# Shaping a minibinder against CutA1

The surface this binder covered was made of two helical stretches of the target and some nearby loops, with hydrocarbon side chains lying among polar and charged ones. The target was CutA1, a divalent ion tolerance protein from Methanococcus voltae, and the binder was an 88-residue miniprotein.

Target sequence: MILIYSTFPSLNSAKSISELLLEKKLIFCANFWEHNSLYLGKTSDTLDYNEKILKNMDDGNSQIITSYEVGVVYKTSSKNWNELCNLFSEIHPYSTPILLKINVEELNSEFKEHLSNYGFK

Starting binder: MSFEEVVEAARHSEEIIRAFLKINGIEGEVEVRPSRDEDGQFVLNSKIYLPKDVDPEALARFLSALSKHARRIARKEPNLRLWILIIQ

A model of the two together, with the target as the first chain:
């Protein structure tokens, strides 16, 4: 079993992509939540979606960006990782999205059995 | 490419374009069918039905995603093209 973390610009994009992944049986479930992010950007970058400049930095080249986002965690099998990466390169709304693969060392036996009934390990 | 491979490419492309509509909140329909150009080469003939009152920003994002998808097809399969007809 693995978890995959990504972020999206809206609830609608997160829900739409999660539904597609469930329909293809590439994930068992998706958990998502709204949040605000702060991160580094360059003054030469074009802002997109919900991005706003919070602060220009003293080096004249950097800025702090704030953005409203939706975080998502998918539960799935390791075997689906490459297919998910390929699909996200086609459909993810961000130009440079994050996809984090997190290996699950252990989970409770009851839920492990539940996953296996749907063809996930 | 075999005909079976073109049929699968059409099915996959239809699924992707439908996802772009949903991601951008556009109420539309899409049909992608195998076809042939005037030289007999396979093409993916896409018809995309959009409402007349689509939000301009949503439309721009959809068209950008659609353009990237068309380029990816041409890059991956040099002898295959995505033909696009947008109907409002």
């Amino acid at each position: 079993m693995i978890l995959i973390y990504s972020t999206f610009p809206s609830l609608n994009s997160a829900k739409s992509i999660s539904e597609l992944l469930l329909e293809k049986k590439l994930i068992f479930c998706a958990n998502f939540w709204e949040h605000n992010s702060l991160y580094l950007g360059k003054t030469s970058d074009t802002l997109d979606y919900n991005e706003k400049i919070l602060k220009n930095m003293d080096d004249g080249n950097s800025q702090i960006i704030t953005s409203y986002e939706v975080g998502v965690v998918y539960k799935t099998s390791s075997k689906n990782w490459n297919e998910l990466c390929n699909l996200f390169s086609e459909i993810h709304p961000y130009s440079t999205p994050i996809l984090l693969k997190i290996n699950v060392e252990e989970l409770n036996s009851e839920f492990k059995e539940h996953l296996s009934n749907y063809g996930f390990k | 490419m075999s005909f079976e491979e073109v049929v699968e490419a059409a099915r996959h492309s239809e699924e992707i374009i439908r996802a772009f509509l949903k991601i951008n909140g556009i109420e539309g329909e899409v049909e992608v069918r195998p076809s042939r150009d005037e030289d007999g080469q396979f093409v993916l003939n896409s018809k995309i039905y959009l409402p007349k009152d689509v939000d301009p920003e949503a439309l721009a994002r959809f068209l950008s995603a659609l353009s990237k998808h068309a380029r990816r097809i041409a890059r991956k399969e040099p002898n295959l093209r995505l033909w696009i007809l947008i109907i409002q």

Every complex here was predicted, and every verdict on binding came from computed assessments of those models, with nothing measured. Each round made one or more replacements in the template, the best design up to that point, and was ranked against it.

## The two binder helices

At the start, the binder's first helix lay across the target's Ser13, Ile17, Leu20 and Ile91. Its second helix reached the target's Ser89 and Glu90 with Arg72, and the loop residues Asp48 and Tyr49 with Arg61.

Round 1 combined Glu15→Leu, Ile16→Leu and Phe20→Tyr in the first helix with Arg61→Met in the second, and it ranked lower. Leu16 shifted from the target's Ile91 to Glu90, and Tyr20 added a hydrogen bond to the Glu90 backbone. But the salt bridges from binder positions 15 and 61 to the target's Lys24 and Asp48 were gone, which may have outweighed that gain.

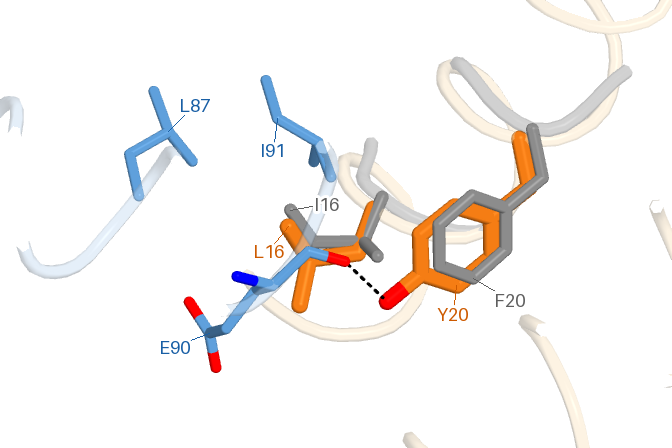
Ile16→Leu and Phe20→Tyr near the target's Leu87, Glu90 and Ile91, with old side chains in gray, new ones in orange and target residues in blue. Dashes in these pictures mark polar contacts in a single prediction; some don't hold up in repeat predictions, and the text doesn't count them.

Round 2 tried Phe20→Gln, Arg61→Gln, His69→Phe and Arg72→Lys. This too ranked lower. Gln20 traded a greasy contact with the target's Ile91 for backbone hydrogen bonds, and Gln61 gave up the Asp48 bridge. On the second helix, Phe69 leaned against the target's Glu90 and Lys72 still bonded to Ser89. No single replacement could be blamed.

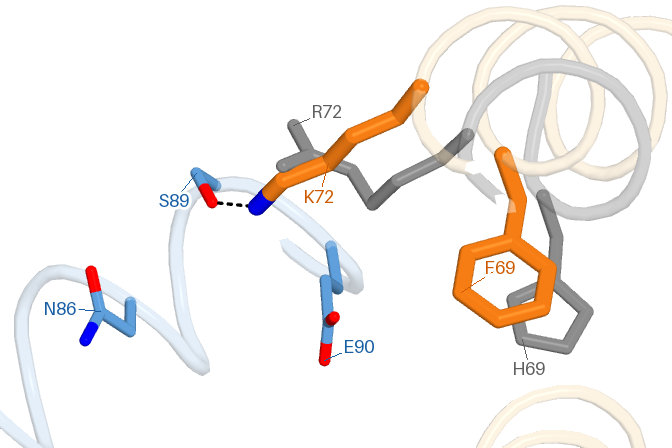
Arg72→Lys and His69→Phe beside the target's Asn86, Ser89 and Glu90.

In round 3, Phe20→Leu, Lys22→Arg, Ile23→Ser and Arg61→Gly together ranked far lower. The binder could no longer be placed reliably. In the template, Phe20 and Ile23 had covered the target's Ile91 and Ile17, so shrinking both while removing Arg61 plausibly left too little to hold it.

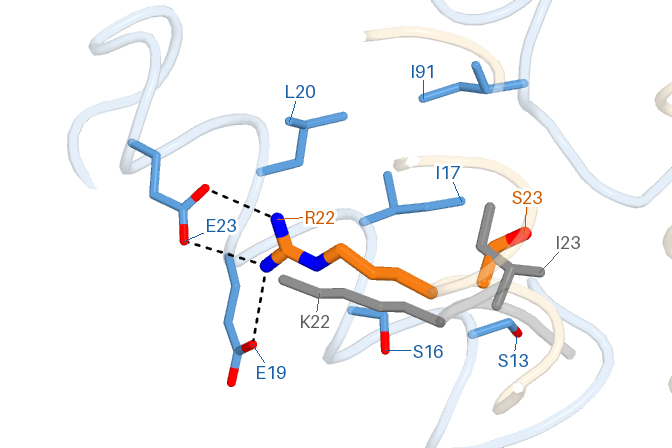
Ile23→Ser and Lys22→Arg with the target's Ser13, Ser16, Ile17, Leu20 and Ile91.

Round 4 brought Lys22→Tyr, Ile23→Val, Arg61→Asn and His69→Asn, and the design ranked far lower. Binder residues 22 and 23 had made backbone hydrogen bonds to the target's Asn12, but with the new arrangement uncertain, their fate could not be read.

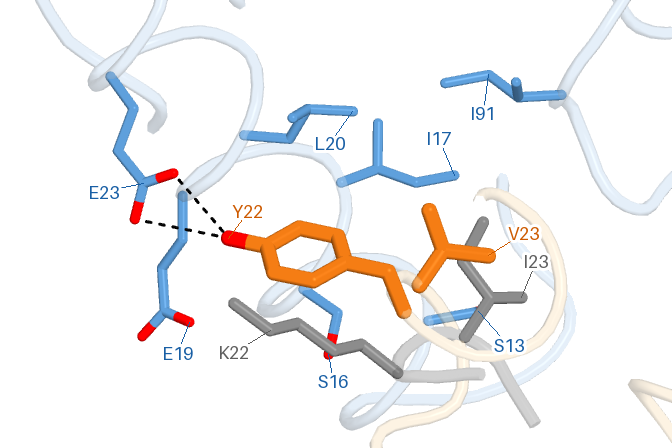
Ile23→Val and Lys22→Tyr with the target's Ser13, Ser16, Ile17, Leu20 and Ile91.

## Around the target's Glu90, Ile91 and Asp48

Round 5 made one replacement, Arg72→Tyr, which ranked far lower. Arginine had reached along the target's Glu90 to hydrogen bond with the Ser89 backbone. This template may have depended on that link, though no trustworthy complex emerged to show it.

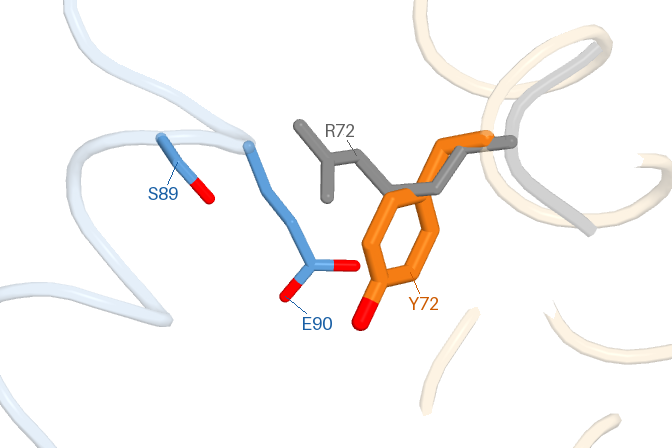
Arg72→Tyr beside the target's Ser89 and Glu90.

Arg61→Glu, in round 6, ranked lower. The glutamate still touched the target's Tyr49, but it put a negative charge beside Asp48, where arginine had formed a salt bridge. Attraction had presumably become repulsion.

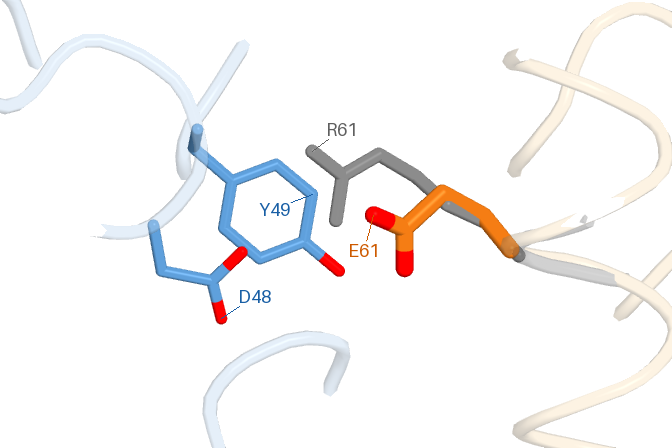
Arg61→Glu beside the target's Asp48 and Tyr49.

For round 7 the replacement was Ile16→Tyr, and it ranked far lower. The isoleucine had rested against the target's Ile91. A bulky ring may not have fitted there, but the model gave no dependable placement to inspect.

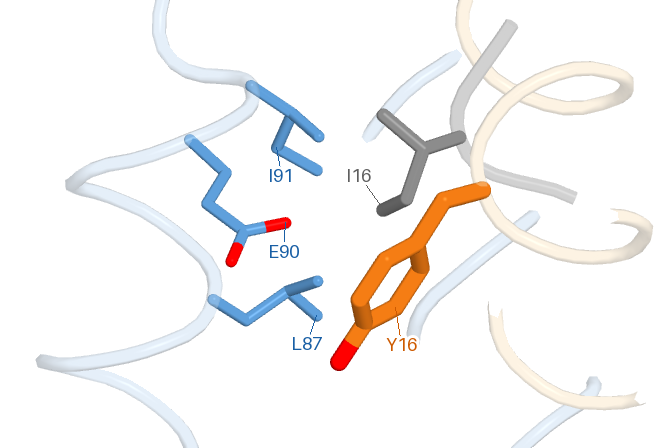
Ile16→Tyr near the target's Leu87, Glu90 and Ile91.

Round 8 tested His69→Met, which also ranked far lower. The histidine had only grazed the target's Glu90, so its contacts did not explain why the predicted complex became unreliable.

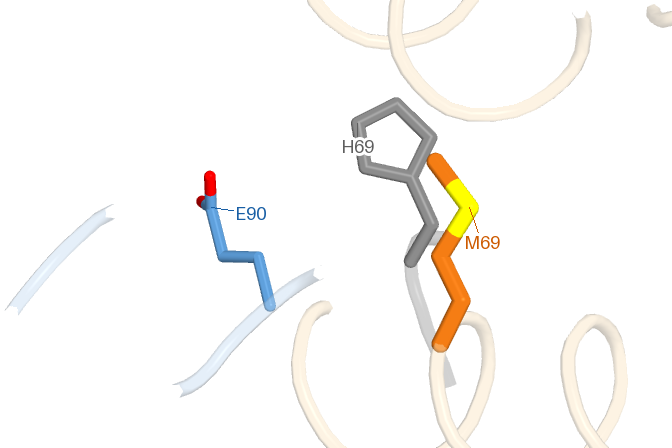
His69→Met near the target's Glu90.

Round 9 joined Glu15→Phe, Ile23→Leu, Arg61→Glu and Arg72→Val. The combination ranked lower. Phe15 spread over the target's Leu20, Lys24 and Leu87 but could form no salt bridge. Leu23 kept the contacts with Ser13 and Ile17 while losing the bond to Asn12, and Glu61 and Val72 came away from the target. Extra hydrophobic contact apparently did not repay the polar losses.

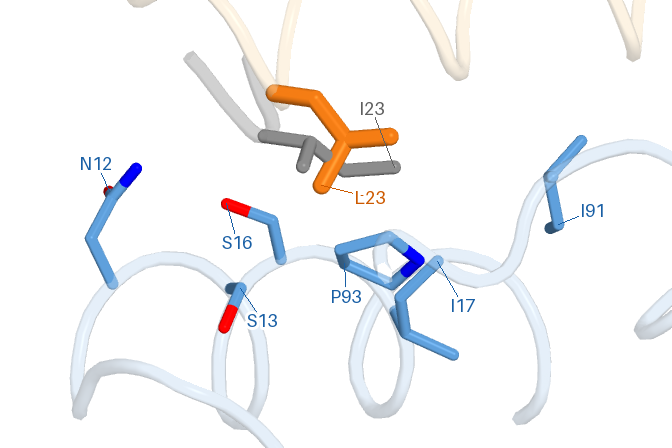
Ile23→Leu among the target's Asn12, Ser13, Ser16, Ile17 and Ile91.

With His69→Leu, round 10 ranked far lower. As with methionine, the binder's position became doubtful. Leucine offered nothing to the carboxylate of the target's Glu90, although that hardly accounted for so large a fall.

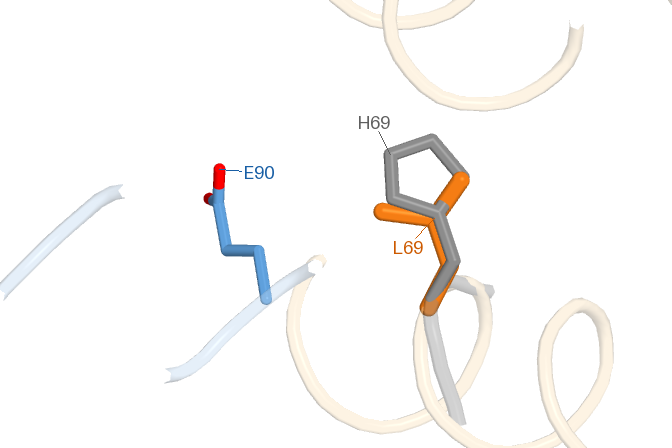
His69→Leu near the target's Glu90.

Round 11 made Ile16→Val and ranked far lower. Removing just one carbon next to the target's Ile91 left no credible complex. Perhaps this template was so marginal that small disturbances could unsettle its prediction.

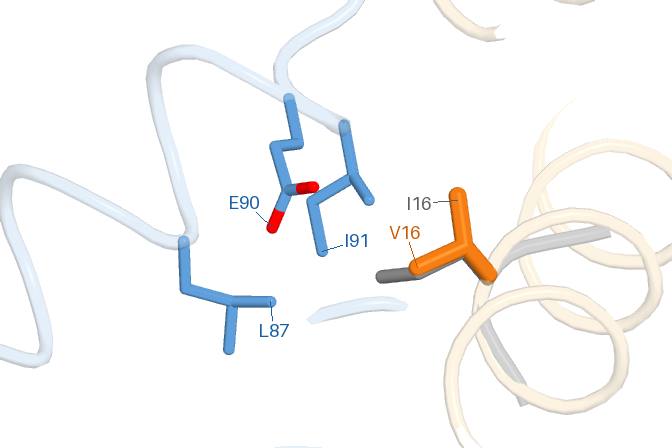
Ile16→Val near the target's Leu87, Glu90 and Ile91.

## Between the target's helices

In round 12 the replacement was Ala19→Leu, in the binder's first helix, and it ranked higher. Alanine had only brushed the target's Leu20. Leucine reached Ser16, Ile17 and Ile91, spanning both target helices and probably filling space that a methyl group had left empty. The gain came even though the binder's backbone bonds to the target's Asn12 dropped out. Leu19 was carried into the new template.

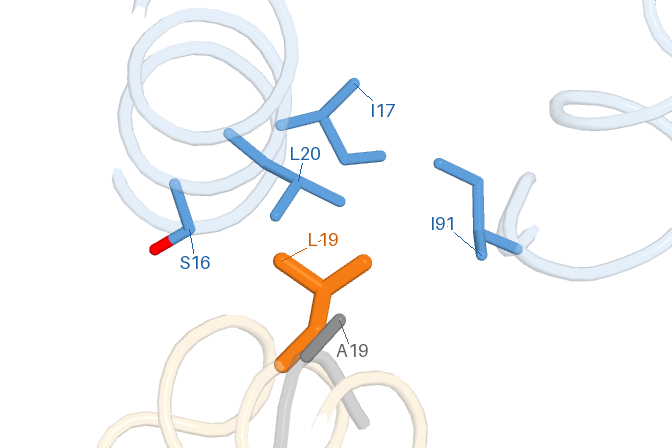
Ala19→Leu among the target's Ser16, Ile17, Leu20 and Ile91.

## Along the binder's second helix

Round 13 tried Arg72→His, which ranked about level with the template. Histidine stayed against the target's Glu90 but lost the hydrogen bond to Ser89. The binder's Lys68 picked up a bond to the Ser89 backbone, and its His69 one to Glu90, possibly compensating. Arg72 was kept.

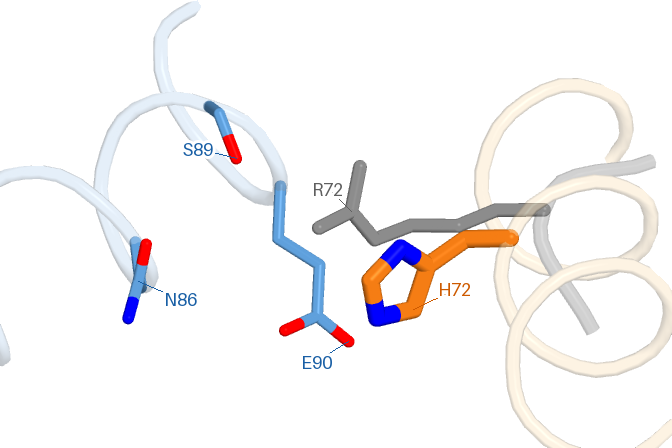
Arg72→His beside the target's Asn86, Ser89 and Glu90.

Arg61→Gly followed in round 14 and ranked lower. With no side chain, the position lost both the target's Asp48 and Tyr49. Glycine also tends to weaken a helix, which may have added to the cost.

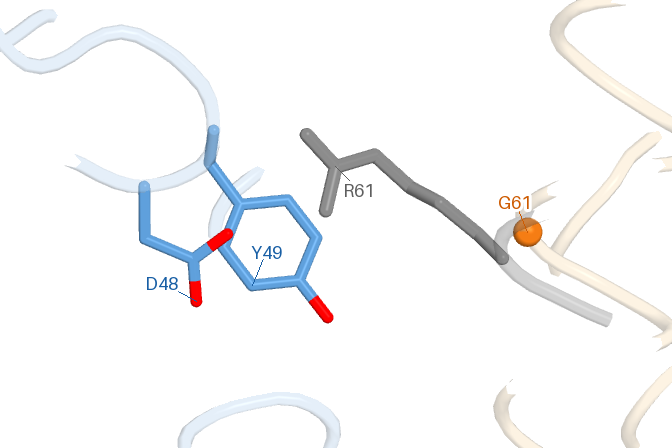
Arg61→Gly beside the target's Asp48 and Tyr49.

Round 15, Arg61→Leu, ranked lower as well. Leucine suits a helix and preserved the contact with the target's Tyr49, yet it could not pair with Asp48. A new salt bridge from the binder's Lys22 to the target's Glu19 did not rescue it. This pointed to charge as an important part of arginine's contribution.

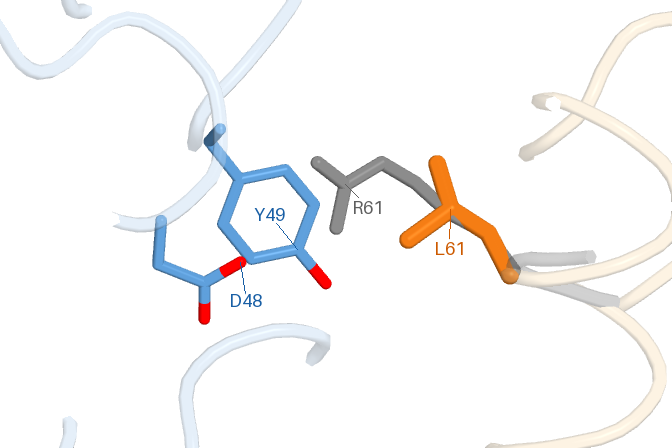
Arg61→Leu beside the target's Asp48 and Tyr49.

Round 16 introduced His69→Lys, and the design ranked higher. Histidine had made no lasting contact in this template, whereas the longer, positively charged lysine formed a salt bridge with the target's Glu90. Methionine and leucine, tried on the earlier template, could not have made that pair. Lys69 joined Leu19 in the template.

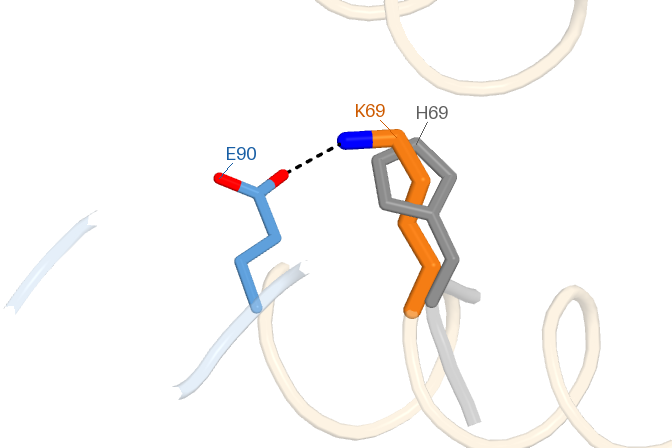
His69→Lys near the target's Glu90.

Round 17 combined Ile16→Val, Leu63→Arg, Arg72→Tyr and Trp83→Arg. It ranked higher, and all four were carried forward. Val16 kept isoleucine's contacts with the target's Glu90 and Ile91, while Tyr72 lay against Glu90 and let go of Ser89. Position 63, in the second helix, and position 83, in a strand, had no persistent target contact before or after. Elsewhere, the binder's Lys22 gained a contact with the target's Ser16 and a salt bridge to Glu19, and its Lys68 bonded to the backbone of the target's His92.

The credit could not be divided. Notably, Val16 and Tyr72 had each ranked far lower alone in the starting design. Leu19 and Lys69 may have steadied the interface enough to accept them, or the new arginines may have helped indirectly.

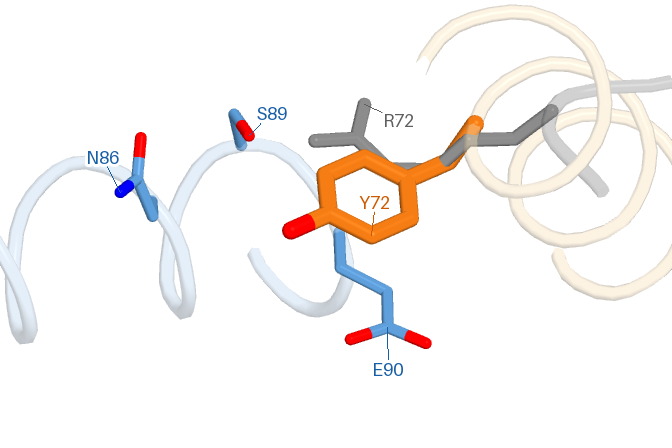
Arg72→Tyr beside the target's Asn86, Ser89 and Glu90.

Round 18 revisited Arg61→Glu on this template, where it ranked lower. Once more a like charge sat beside the target's Asp48 in place of the salt bridge, and this time the Tyr49 contact went too. The preference for arginine had survived the changes around it.

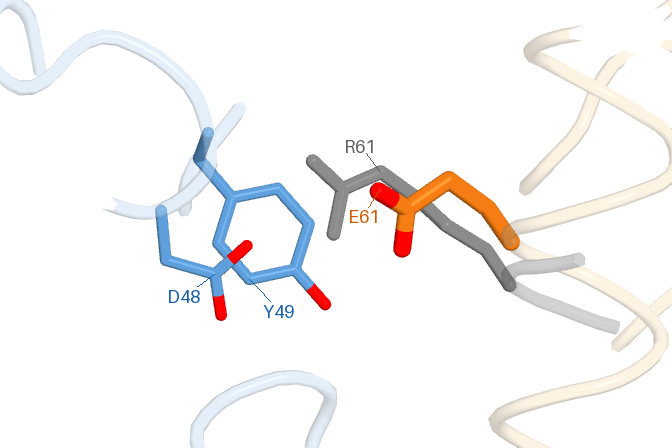
Arg61→Glu beside the target's Asp48 and Tyr49.

In round 19, the reversal Lys69→His ranked lower. Histidine managed a hydrogen bond to the target's Glu90 but no salt bridge, and the binder's Val16 slipped off that same glutamate. Since histidine is mostly uncharged at neutral pH, the result supported the value of a full positive charge here.

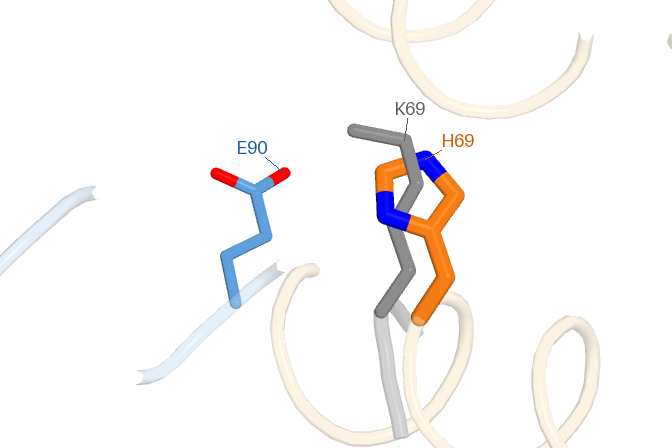
Lys69→His near the target's Glu90.

## The interface as a whole

The best design was the template from round 17, carrying Ile16→Val, Ala19→Leu, Leu63→Arg, His69→Lys, Arg72→Tyr and Trp83→Arg. It ranked far higher than the start, and its interface was predicted with confidence.

Final binder: MSFEEVVEAARHSEEVIRLFLKINGIEGEVEVRPSRDEDGQFVLNSKIYLPKDVDPEALARFRSALSKKARYIARKEPNLRLRILIIQ

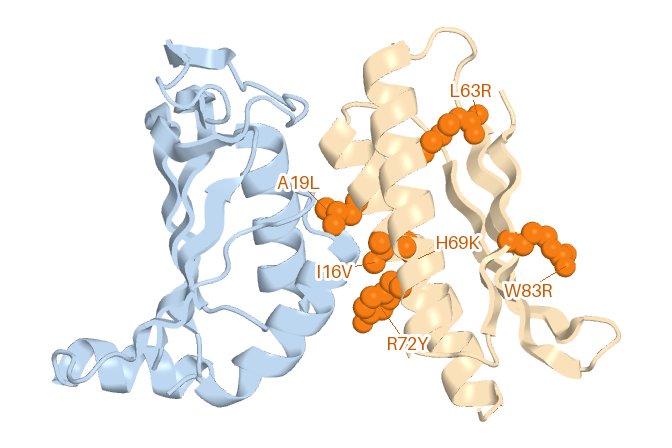
The whole final complex, with the target in pale blue, the binder in pale orange and side chains that differ from the start as orange spheres.

What did this target want? The predictions favored a hydrophobic center, with the binder's Val16, Leu19, Phe20 and Ile23 covering the target's Ile17 and Ile91. Within it, the clearest evidence was for leucine over alanine at binder position 19.

Around that center they favored complementary charges: arginine at binder position 61 for the target's Asp48, and lysine at 69 for Glu90. The final model also paired the binder's Glu15 and Lys22 with the target's Lys24 and Glu19, and hydrogen bonded its His12 and Lys68 to the target's Glu90 and His92, though none of these was tested alone. Binder position 72 lay against the target's Glu90 as arginine, histidine or tyrosine, with an outcome that depended on the rest of the design.

The predictions argued against an acidic or neutral residue at binder position 61 and against giving up the charge at 69. On the starting design, they also disfavored methionine or leucine at 69, tyrosine at 16, and the combinations that shrank Ile23. Those early verdicts deserved caution, since two replacements that ranked far lower alone ended up in the best design.